Reshaping a minibinder against a Polaribacter glyoxalase

The target, a Polaribacter glyoxalase or possibly one domain of it: MNKERPKLPDLINAQTTKVEAFQNSIIRPVIKMQHHLIIAFFKQYLQKRKIDISSLSEEKKKLKIKSIFEKDINFKNLILGIIIGHFSVEEYLSYTQNLTEFNRRVIQIIIQRLQDSLSEI

The starting binder, 90 residues long: MSEEEREFEELLRKYRFLFEDDDEDDSDDIREIRGNFRRFRDNFRRNFRAVVEQDSGEDEEEVRAILRDLIGIFRGPLEFFAALLESEKS

This is the structural model for those sequences.
Amino acid sequence: MNKERPKLPDLINAQTTKVEAFQNSIIRPVIKMQHHLIIAFFKQYLQKRKIDISSLSEEKKKLKIKSIFEKDINFKNLILGIIIGHFSVEEYLSYTQNLTEFNRRVIQIIIQRLQDSLSEI
Amino acid sequence: MSEEEREFEELLRKYRFLFEDDDEDDSDDIREIRGNFRRFRDNFRRNFRAVVEQDSGEDEEEVRAILRDLIGIFRGPLEFFAALLESEKS
């Protein structure tokens, strides 16, 4: 079968590789460095909003975490600010070259981290 | 000193209590947040100074826009933490 000839693999993946490189070399390490702060802010968020998740099943706790980030744009922006606030100026400028995609990736990584850390919440 | 530089210094002064007070009654979570905010302050001061001292040929309005963005990134978390501390005292 002759599908469209693949574009040059290195050229086709250049933009994706740059995004993945930034994510793996900058975003993920900063999120890891900020693990305990993220946990602390999330716990304080729940307390201030009087949201009690202690009686929820693990599956329902994970859904609640995802729902909070989907519905509360102010909390989402706070968390983004915490992560971006640790960037150098050069890293910040690189981040803004693909802002929507990087914001989405940061939030997805943080949601997964919280869902994997239920014992600390 | 530019308007943005003055605004940043006023922000640091307004929220100084978040960075310098460790209360023995604070929870471990509050201590963790406060320690991180000291690191945020130090990082934002370095970034802010780097932008101000940059001689890259960028025009002054573009530099000021970057400085305003940095102030906004820093202000939001400070306001949130200050509000949390006030609710904890009640």

The site was largely helical. The binder's second helix lay along target Leu37, Ala40 and Phe41 and reached Gly85 through Val89, while its third covered target Leu78, Ile82, Ile84 and Tyr92. Nothing here was measured: structures and outcomes alike were computed predictions. Each variant mutated the incumbent, the best binder so far.

1. We began with Asn36→Ala, Ile73→Ala and Glu88→Leu. Asn36 had touched target Leu37, Ile73 had covered target Gly81, Ile84 and Tyr92, and Glu88 lay at the fringe. Were these adopted, the prediction ran, the target would be held far more weakly. No reliable complex emerged, perhaps because alanine left a hollow where Ile73 had been.

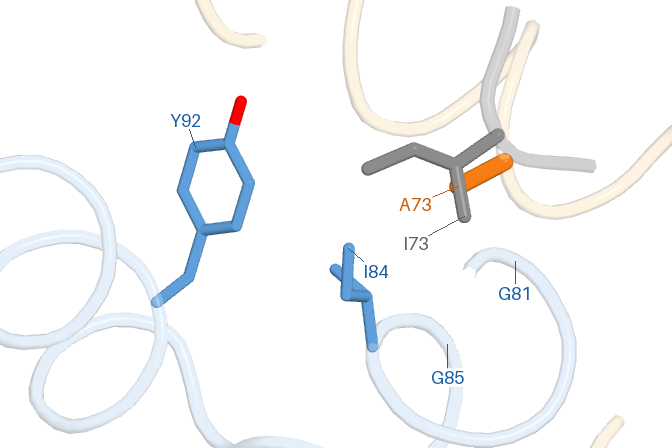
Ile73→Ala near target Gly81, Ile84 and Tyr92, with the old side chain gray, the new one orange and target residues blue. In every panel, a dashed line is a polar contact in that particular model; the description keeps to bonds found in a majority of the models.

2. Next came Asn36→Ser, Phe44→Asn and Gly76→Asp, at positions meeting target Leu37, Gly85 and, faintly, Leu78, respectively. Judged against the incumbent, the predicted hold was firmer, and this became the new incumbent. Ser36 kept its contact, Asp76 found no steady partner, and Asn44 hydrogen-bonded to the backbone of target Gly85. Glycine leaves backbone accessible, which may have suited an amide, though no mutation was tested alone.

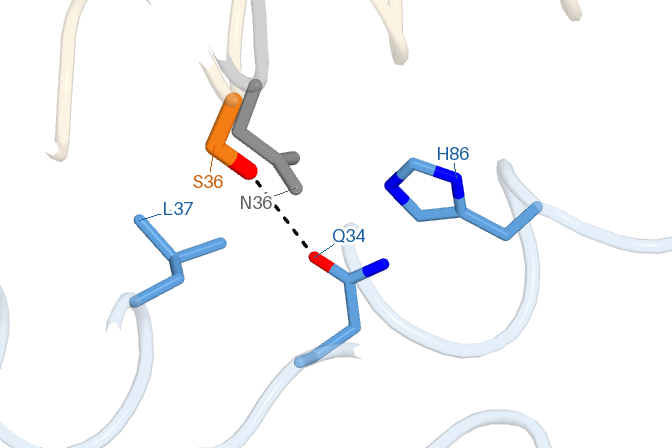
Asn36→Ser near target Gln34, Leu37 and His86.

3. Phe80→Glu replaced a ring lying against target Asn74, Phe75 and Leu78, and Ala83→Glu changed a position with no steady partner. With these, the modelled hold loosened. The binder shifted and both glutamates formed salt bridges with target Lys48, but binder Asp29 lost its bridge to target Lys43. The new charge pairs apparently could not repay the lost aromatic packing.

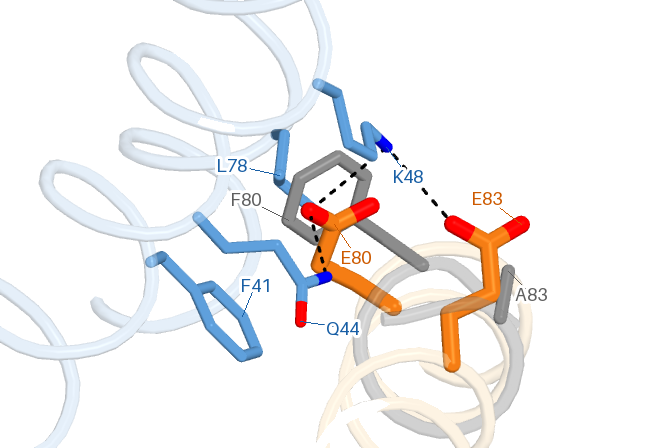
Phe80→Glu and Ala83→Glu near target Phe41, Gln44, Lys48 and Leu78, with the old binder laid onto the new pose.

4. Asp29→Phe and Glu88→Gln removed the partners of target Lys43 and Lys48, while Phe80→Asn took the ring from beside target Phe75 and Leu78. Adopting them was predicted to leave the target far more weakly held. The binder could not be placed with confidence, plausibly because salt bridges and hydrophobic cover went together.

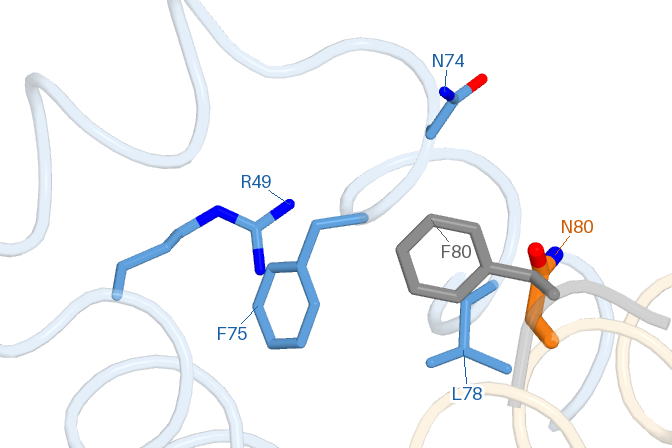
Phe80→Asn near target Asn74, Phe75 and Leu78.

5. Ser36→Ala, Arg39→Glu and Leu84→Phe altered residues that respectively touched target Leu37, grazed His86 and leaned on Lys48. Beside the incumbent's, the computed hold was far looser. With no trustworthy complex to inspect, the cause remained open.

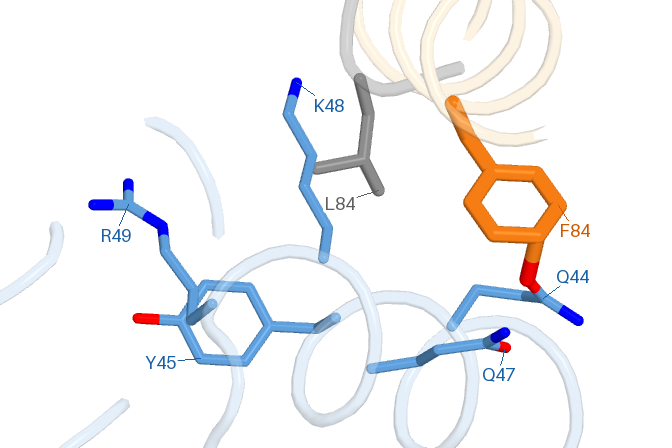
Leu84→Phe near target Gln44, Tyr45 and Lys48.

6. Here the mutations were Ile33→Thr, Phe81→Asp and Glu88→Asp. Ile33 had nestled among target Leu37, Ala40, Phe41 and Gln44, Phe81 had shared the last two, and Glu88 had paired with target Lys48. The predicted hold loosened sharply, with no dependable placement. Polar groups probably made poor neighbours for target Phe41.

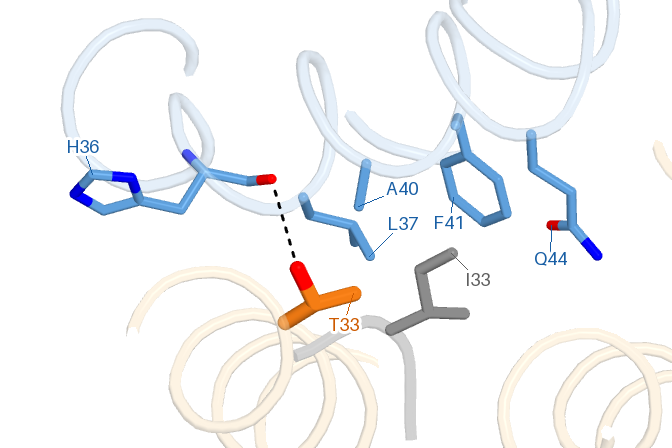
Ile33→Thr near target Leu37, Ala40, Phe41 and Gln44.

7. Glu32→Asp, Ile33→Ala and Asn43→Ser each shortened a side chain. Glu32 had touched target His36 and Ala40, Ile33 the Leu37 and Phe41 patch, and Asn43 had hydrogen-bonded to the target backbone at Gly85 and Phe87. If adopted, they were expected to hold the target far more weakly. The complex was uncertain; the shorter residues may simply have fallen short of their partners.

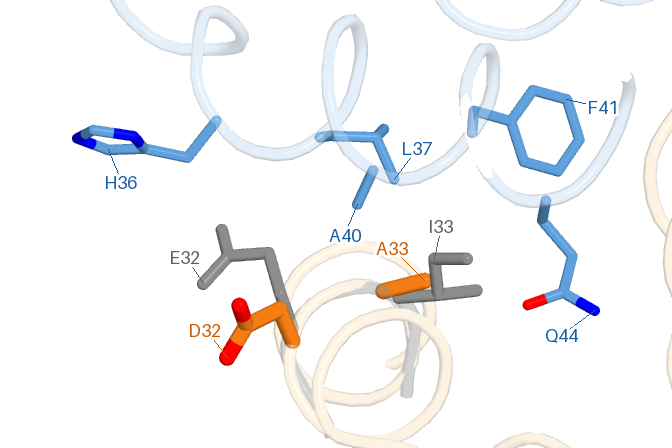
Ile33→Ala and Glu32→Asp near target His36, Leu37, Ala40 and Phe41.

8. We then saw Asp69→Ser with Leu84→Phe. Asp69 had both lain against and hydrogen-bonded to target Tyr92, and Leu84 had touched target Lys48. Against the incumbent, the modelled hold was much looser. Ser69 kept the hydrogen bond but not the packing, Phe84 met target Gln44, and binder Asp29 and Glu32 left target Ala40. These modest changes did not fully explain the drop.

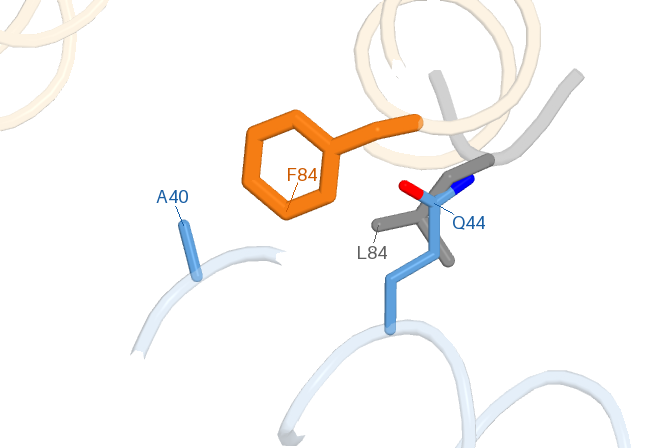
Leu84→Phe near target Ala40 and Gln44, with the old binder laid onto the new pose.

9. Glu32→Pro and Ile33→Asn changed neighbours covering target His36, Leu37, Ala40 and Phe41, and Phe80→Gln changed the ring by target Leu78. The computed hold loosened greatly, and no credible complex formed. Proline can disrupt a helix, and both amides probably suited their oily surroundings poorly.

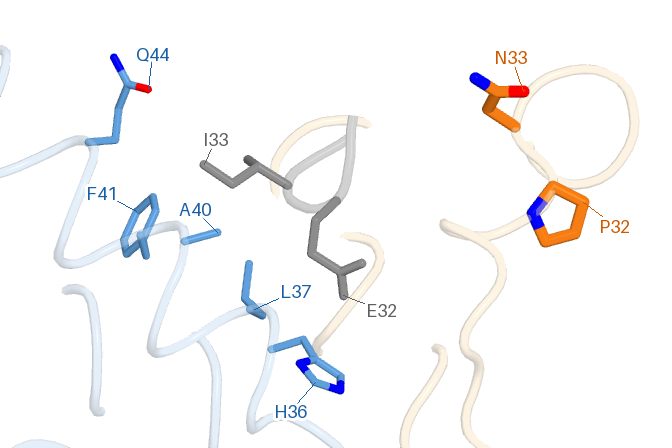
Ile33→Asn and Glu32→Pro near target His36, Leu37, Ala40 and Phe41.

10. Asp29→Val, Glu32→Trp and Phe81→Glu replaced, respectively, the partner of target Lys43, a contact with His36 and Ala40, and a ring against Phe41 and Gln44. Taking them up was predicted to weaken the hold greatly. The binder's position was unresolved. As in variant 6, an acid beside target Phe41 was one suspect.

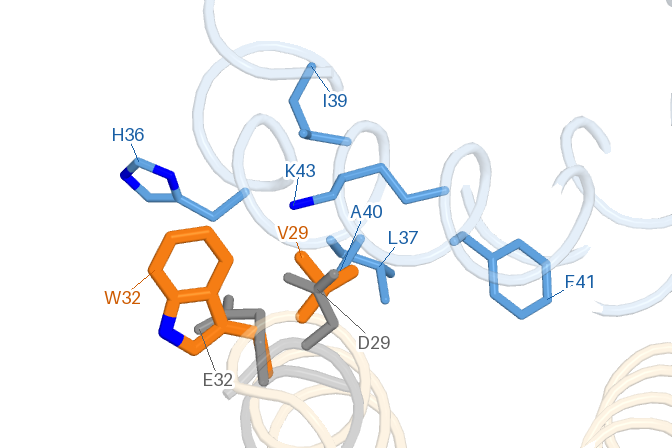
Glu32→Trp and Asp29→Val near target His36, Ala40 and Lys43.

11. The next set was Asn47→Met, Arg49→Glu and Pro77→Phe. Asn47 had hydrogen-bonded to the backbone of target Phe87, Arg49 had no steady partner, and Pro77 had fitted against target Leu78, Gly81 and Ile82. Relative to the incumbent, the expected hold was far looser, without a reliable arrangement. Methionine could not supply that bond, and phenylalanine may have been too bulky.

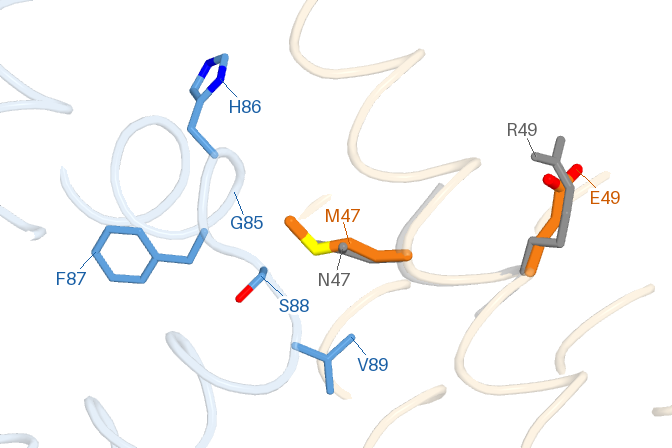
Asn47→Met and Arg49→Glu, with target Gly85 through Val89.

12. Asn44→Phe restored the starting residue in place of an amide bonded to target Gly85. Asp69→Leu and Ile73→Met changed two neighbours of target Tyr92. The predicted hold loosened severely, and the binder found no convincing seat. Losing the side-chain hydrogen bonds at binder positions 44 and 69 was a possible cause.

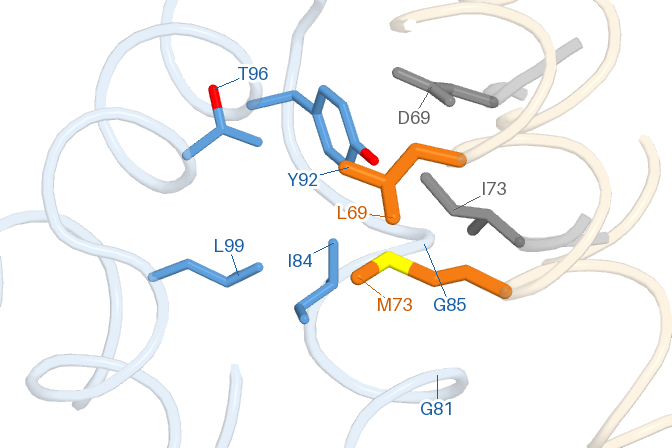
Ile73→Met and Asp69→Leu near target Gly81, Ile84 and Tyr92.

13. Now came Phe40→Ile, Pro77→Ser and Ala83→Glu. Phe40 had rested on target Ile82 and Gly85, Pro77 on target Leu78, Gly81 and Ile82, and Ala83 on nothing steadily. With these adopted, the target was predicted to be held far more tightly, and the variant became the incumbent. Ile40 met target Gly85 and His86, Ser77 hydrogen-bonded to the target backbone at Asn77 and Leu78, and Glu83 paired with target Lys48. The binder shifted, releasing target Lys43 and bringing its Asn47 and Val51 onto target Tyr92. The smaller residue at 40 and the serine may have allowed a closer fit; Glu83 had not been enough in variant 3.

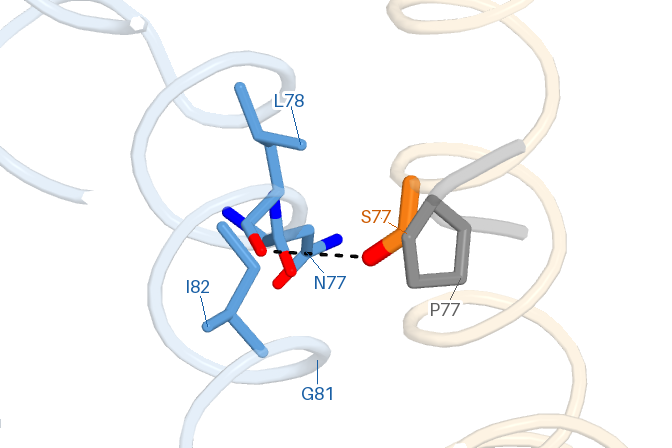
Pro77→Ser near target Asn77, Leu78, Gly81 and Ile82.

14. Arg39→Leu and Ile40→Leu changed residues that respectively skimmed and covered target Gly85 and His86, while Glu83→Lys reversed the charge facing target Lys48. Compared with the incumbent, the modelled hold was looser. Leu40 kept the same partners and Leu39 stayed marginal, but Lys83 had no steady contact, probably repelled by like charge. The binder shifted, and its Asn47 and Val51 left target Tyr92.

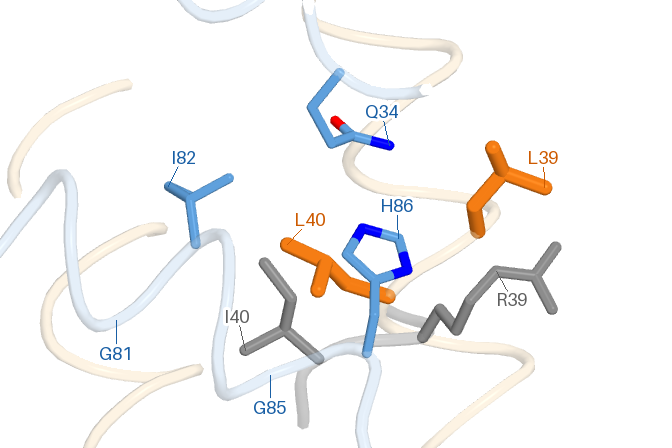
Ile40→Leu and Arg39→Leu near target Gln34, Gly85 and His86.

15. We turned to Ile33→Met, Ser77→Met and Phe80→Leu. Ile33 had touched target Leu37 and Phe41, Ser77 had bonded to target backbone, and Phe80 had spanned target Phe41, Tyr45 and Leu78. The computed hold loosened considerably. Both methionines reached more residues, but position 77 lost its hydrogen bonds and Leu80 kept only target Leu78. Their length may have propped the binder away, since it shifted much as in variant 14.

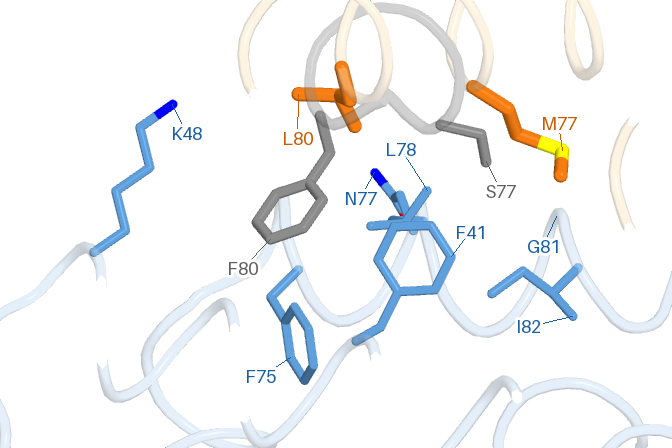
Ser77→Met and Phe80→Leu near target Phe41, Leu78, Gly81 and Ile82.

16. Ile33→Val, Ile73→Leu and Glu88→Lys followed. Ile33 had met target Leu37 and Phe41, Ile73 target Asn77, Leu80 and Ile84, and Glu88 had just brushed target Gln44. Had these been adopted, the predicted hold would have been far weaker. Val33 kept its partners and Lys88 had no steady one. Leu73 traded target Asn77 and Leu80 for Gly81, and binder Leu70 lost target Leu99, suggesting that side-chain shape mattered here.

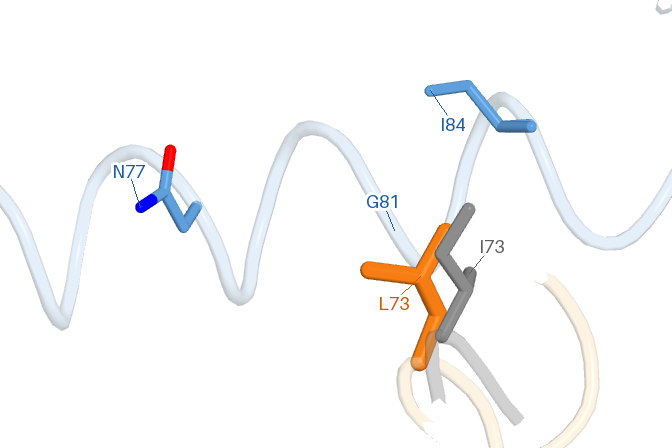
Ile73→Leu near target Asn77, Gly81 and Ile84, with the old binder laid onto the new pose.

17. Val63→Arg changed a residue with no steady target contact, and Leu84→Phe one touching target Gln44. Set against the incumbent, the predicted hold was firmer, so both were carried forward. Arg63 remained unengaged, while Phe84 spread over target Ala40, Phe41 and Gln44. Binder Asp76 gained a hydrogen bond to target Asn74, though Ser77 lost its backbone bonds. The ring seemed the likelier contributor, but given variants 5 and 8, any benefit probably depended on the shifted pose or the accompanying mutations.

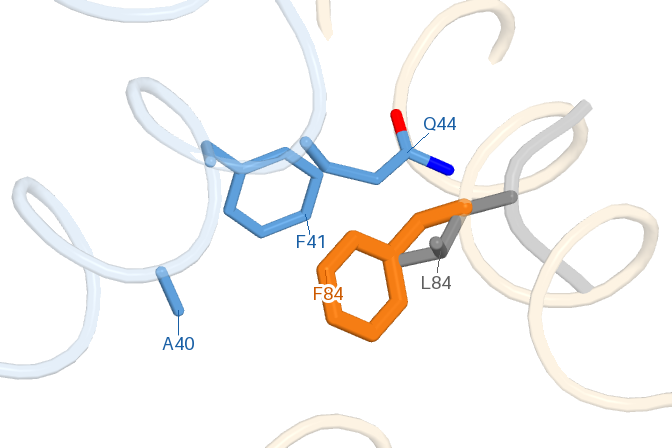
Leu84→Phe near target Ala40, Phe41 and Gln44.

18. Phe37→Leu, Leu70→Ile and Ser77→Thr altered contacts with target Phe41, with target Tyr92, Thr96 and Leu99, and with target Leu78, respectively. The modelled hold was about unchanged, and the incumbent stayed. Leu37 of the binder had no steady partner, Ile70 kept only target Tyr92, and Thr77 made glancing contacts. Binder Ile33 also lost its packing, but Phe81 moved onto target Phe41 and Leu78, perhaps compensating.

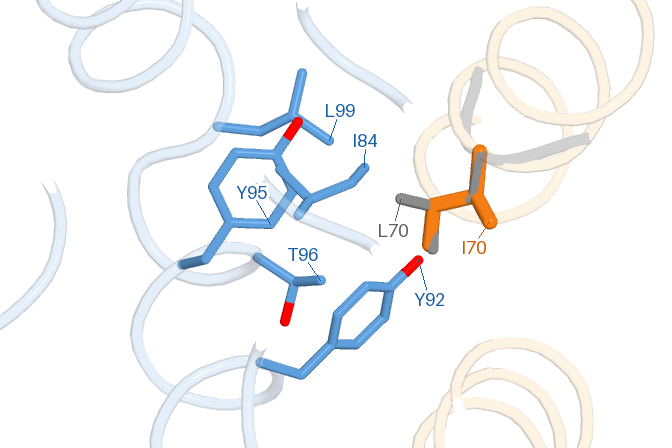
Leu70→Ile near target Tyr92, Thr96 and Leu99.

19. This variant combined Asn47→Phe, Ala50→Met and Ala65→Glu. Asn47 had bonded to the backbone of target Phe87, Ala50 had grazed target Val89 and Leu93, and Ala65 had no steady contact. Adopting them was expected to leave the target far more weakly held. Phe47 lay against target Tyr92, Leu93 and Thr96, Met50 reached target Leu93, and Glu65 stayed unengaged. The added bulk apparently could not replace the backbone hydrogen bond, echoing variant 11.

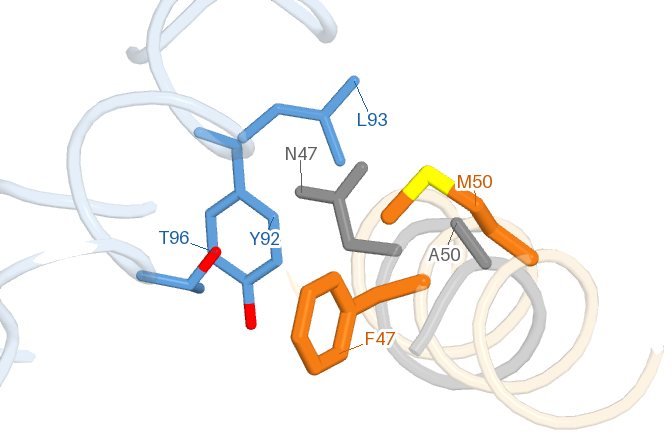
Asn47→Phe and Ala50→Met near target Tyr92, Leu93 and Thr96, with the old binder laid onto the new pose.

The best design overall was variant 17, with a confidently modelled interface and a predicted hold far firmer than the starting binder's. It carried Asn36→Ser, Phe40→Ile, Phe44→Asn, Val63→Arg, Gly76→Asp, Pro77→Ser, Ala83→Glu and Leu84→Phe.

Its sequence: MSEEEREFEELLRKYRFLFEDDDEDDSDDIREIRGSFRRIRDNNRRNFRAVVEQDSGEDEEERRAILRDLIGIFRDSLEFFAEFLESEKS

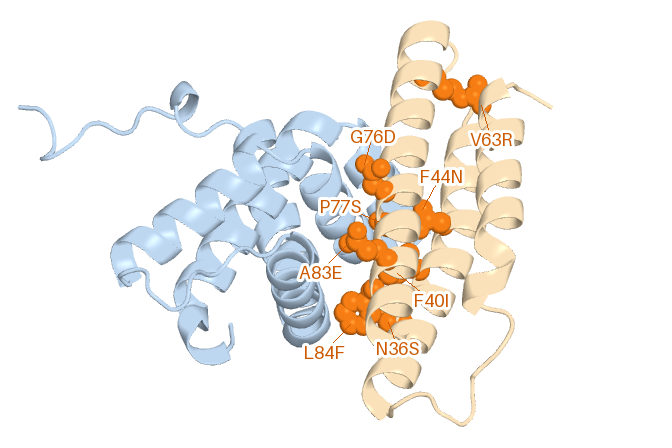
The final complex, with the target pale blue, the binder pale orange and side chains that differ from the start as orange spheres.

What did this target want? Since mutations always came in groups, each preference was an inference. The predictions favored hydrophobic cover for target Phe41 and Leu78, supplied by binder Ile33, Phe80 and Phe84, with Phe37 seemingly more replaceable. They favored binder Ile73 against target Leu80 and Ile84, and Leu70 near target Tyr92.

Around target Gly85 to Phe87, they favored a compact Ile40 and backbone hydrogen bonds from binder Asn43, Arg46 and Asn47. Elsewhere they favored a small residue at binder position 77, Asp76 facing target Asn74 and Asn77, and an acid at 83 near target Lys48 and Arg49.

They disfavored variants with polar replacements at binder positions 33, 80 or 81, bulky hydrophobic residues at 47 or 77, or lysine at 83. Even conservative swaps of Ile33 and Ile73 appeared only in variants predicted to bind more weakly.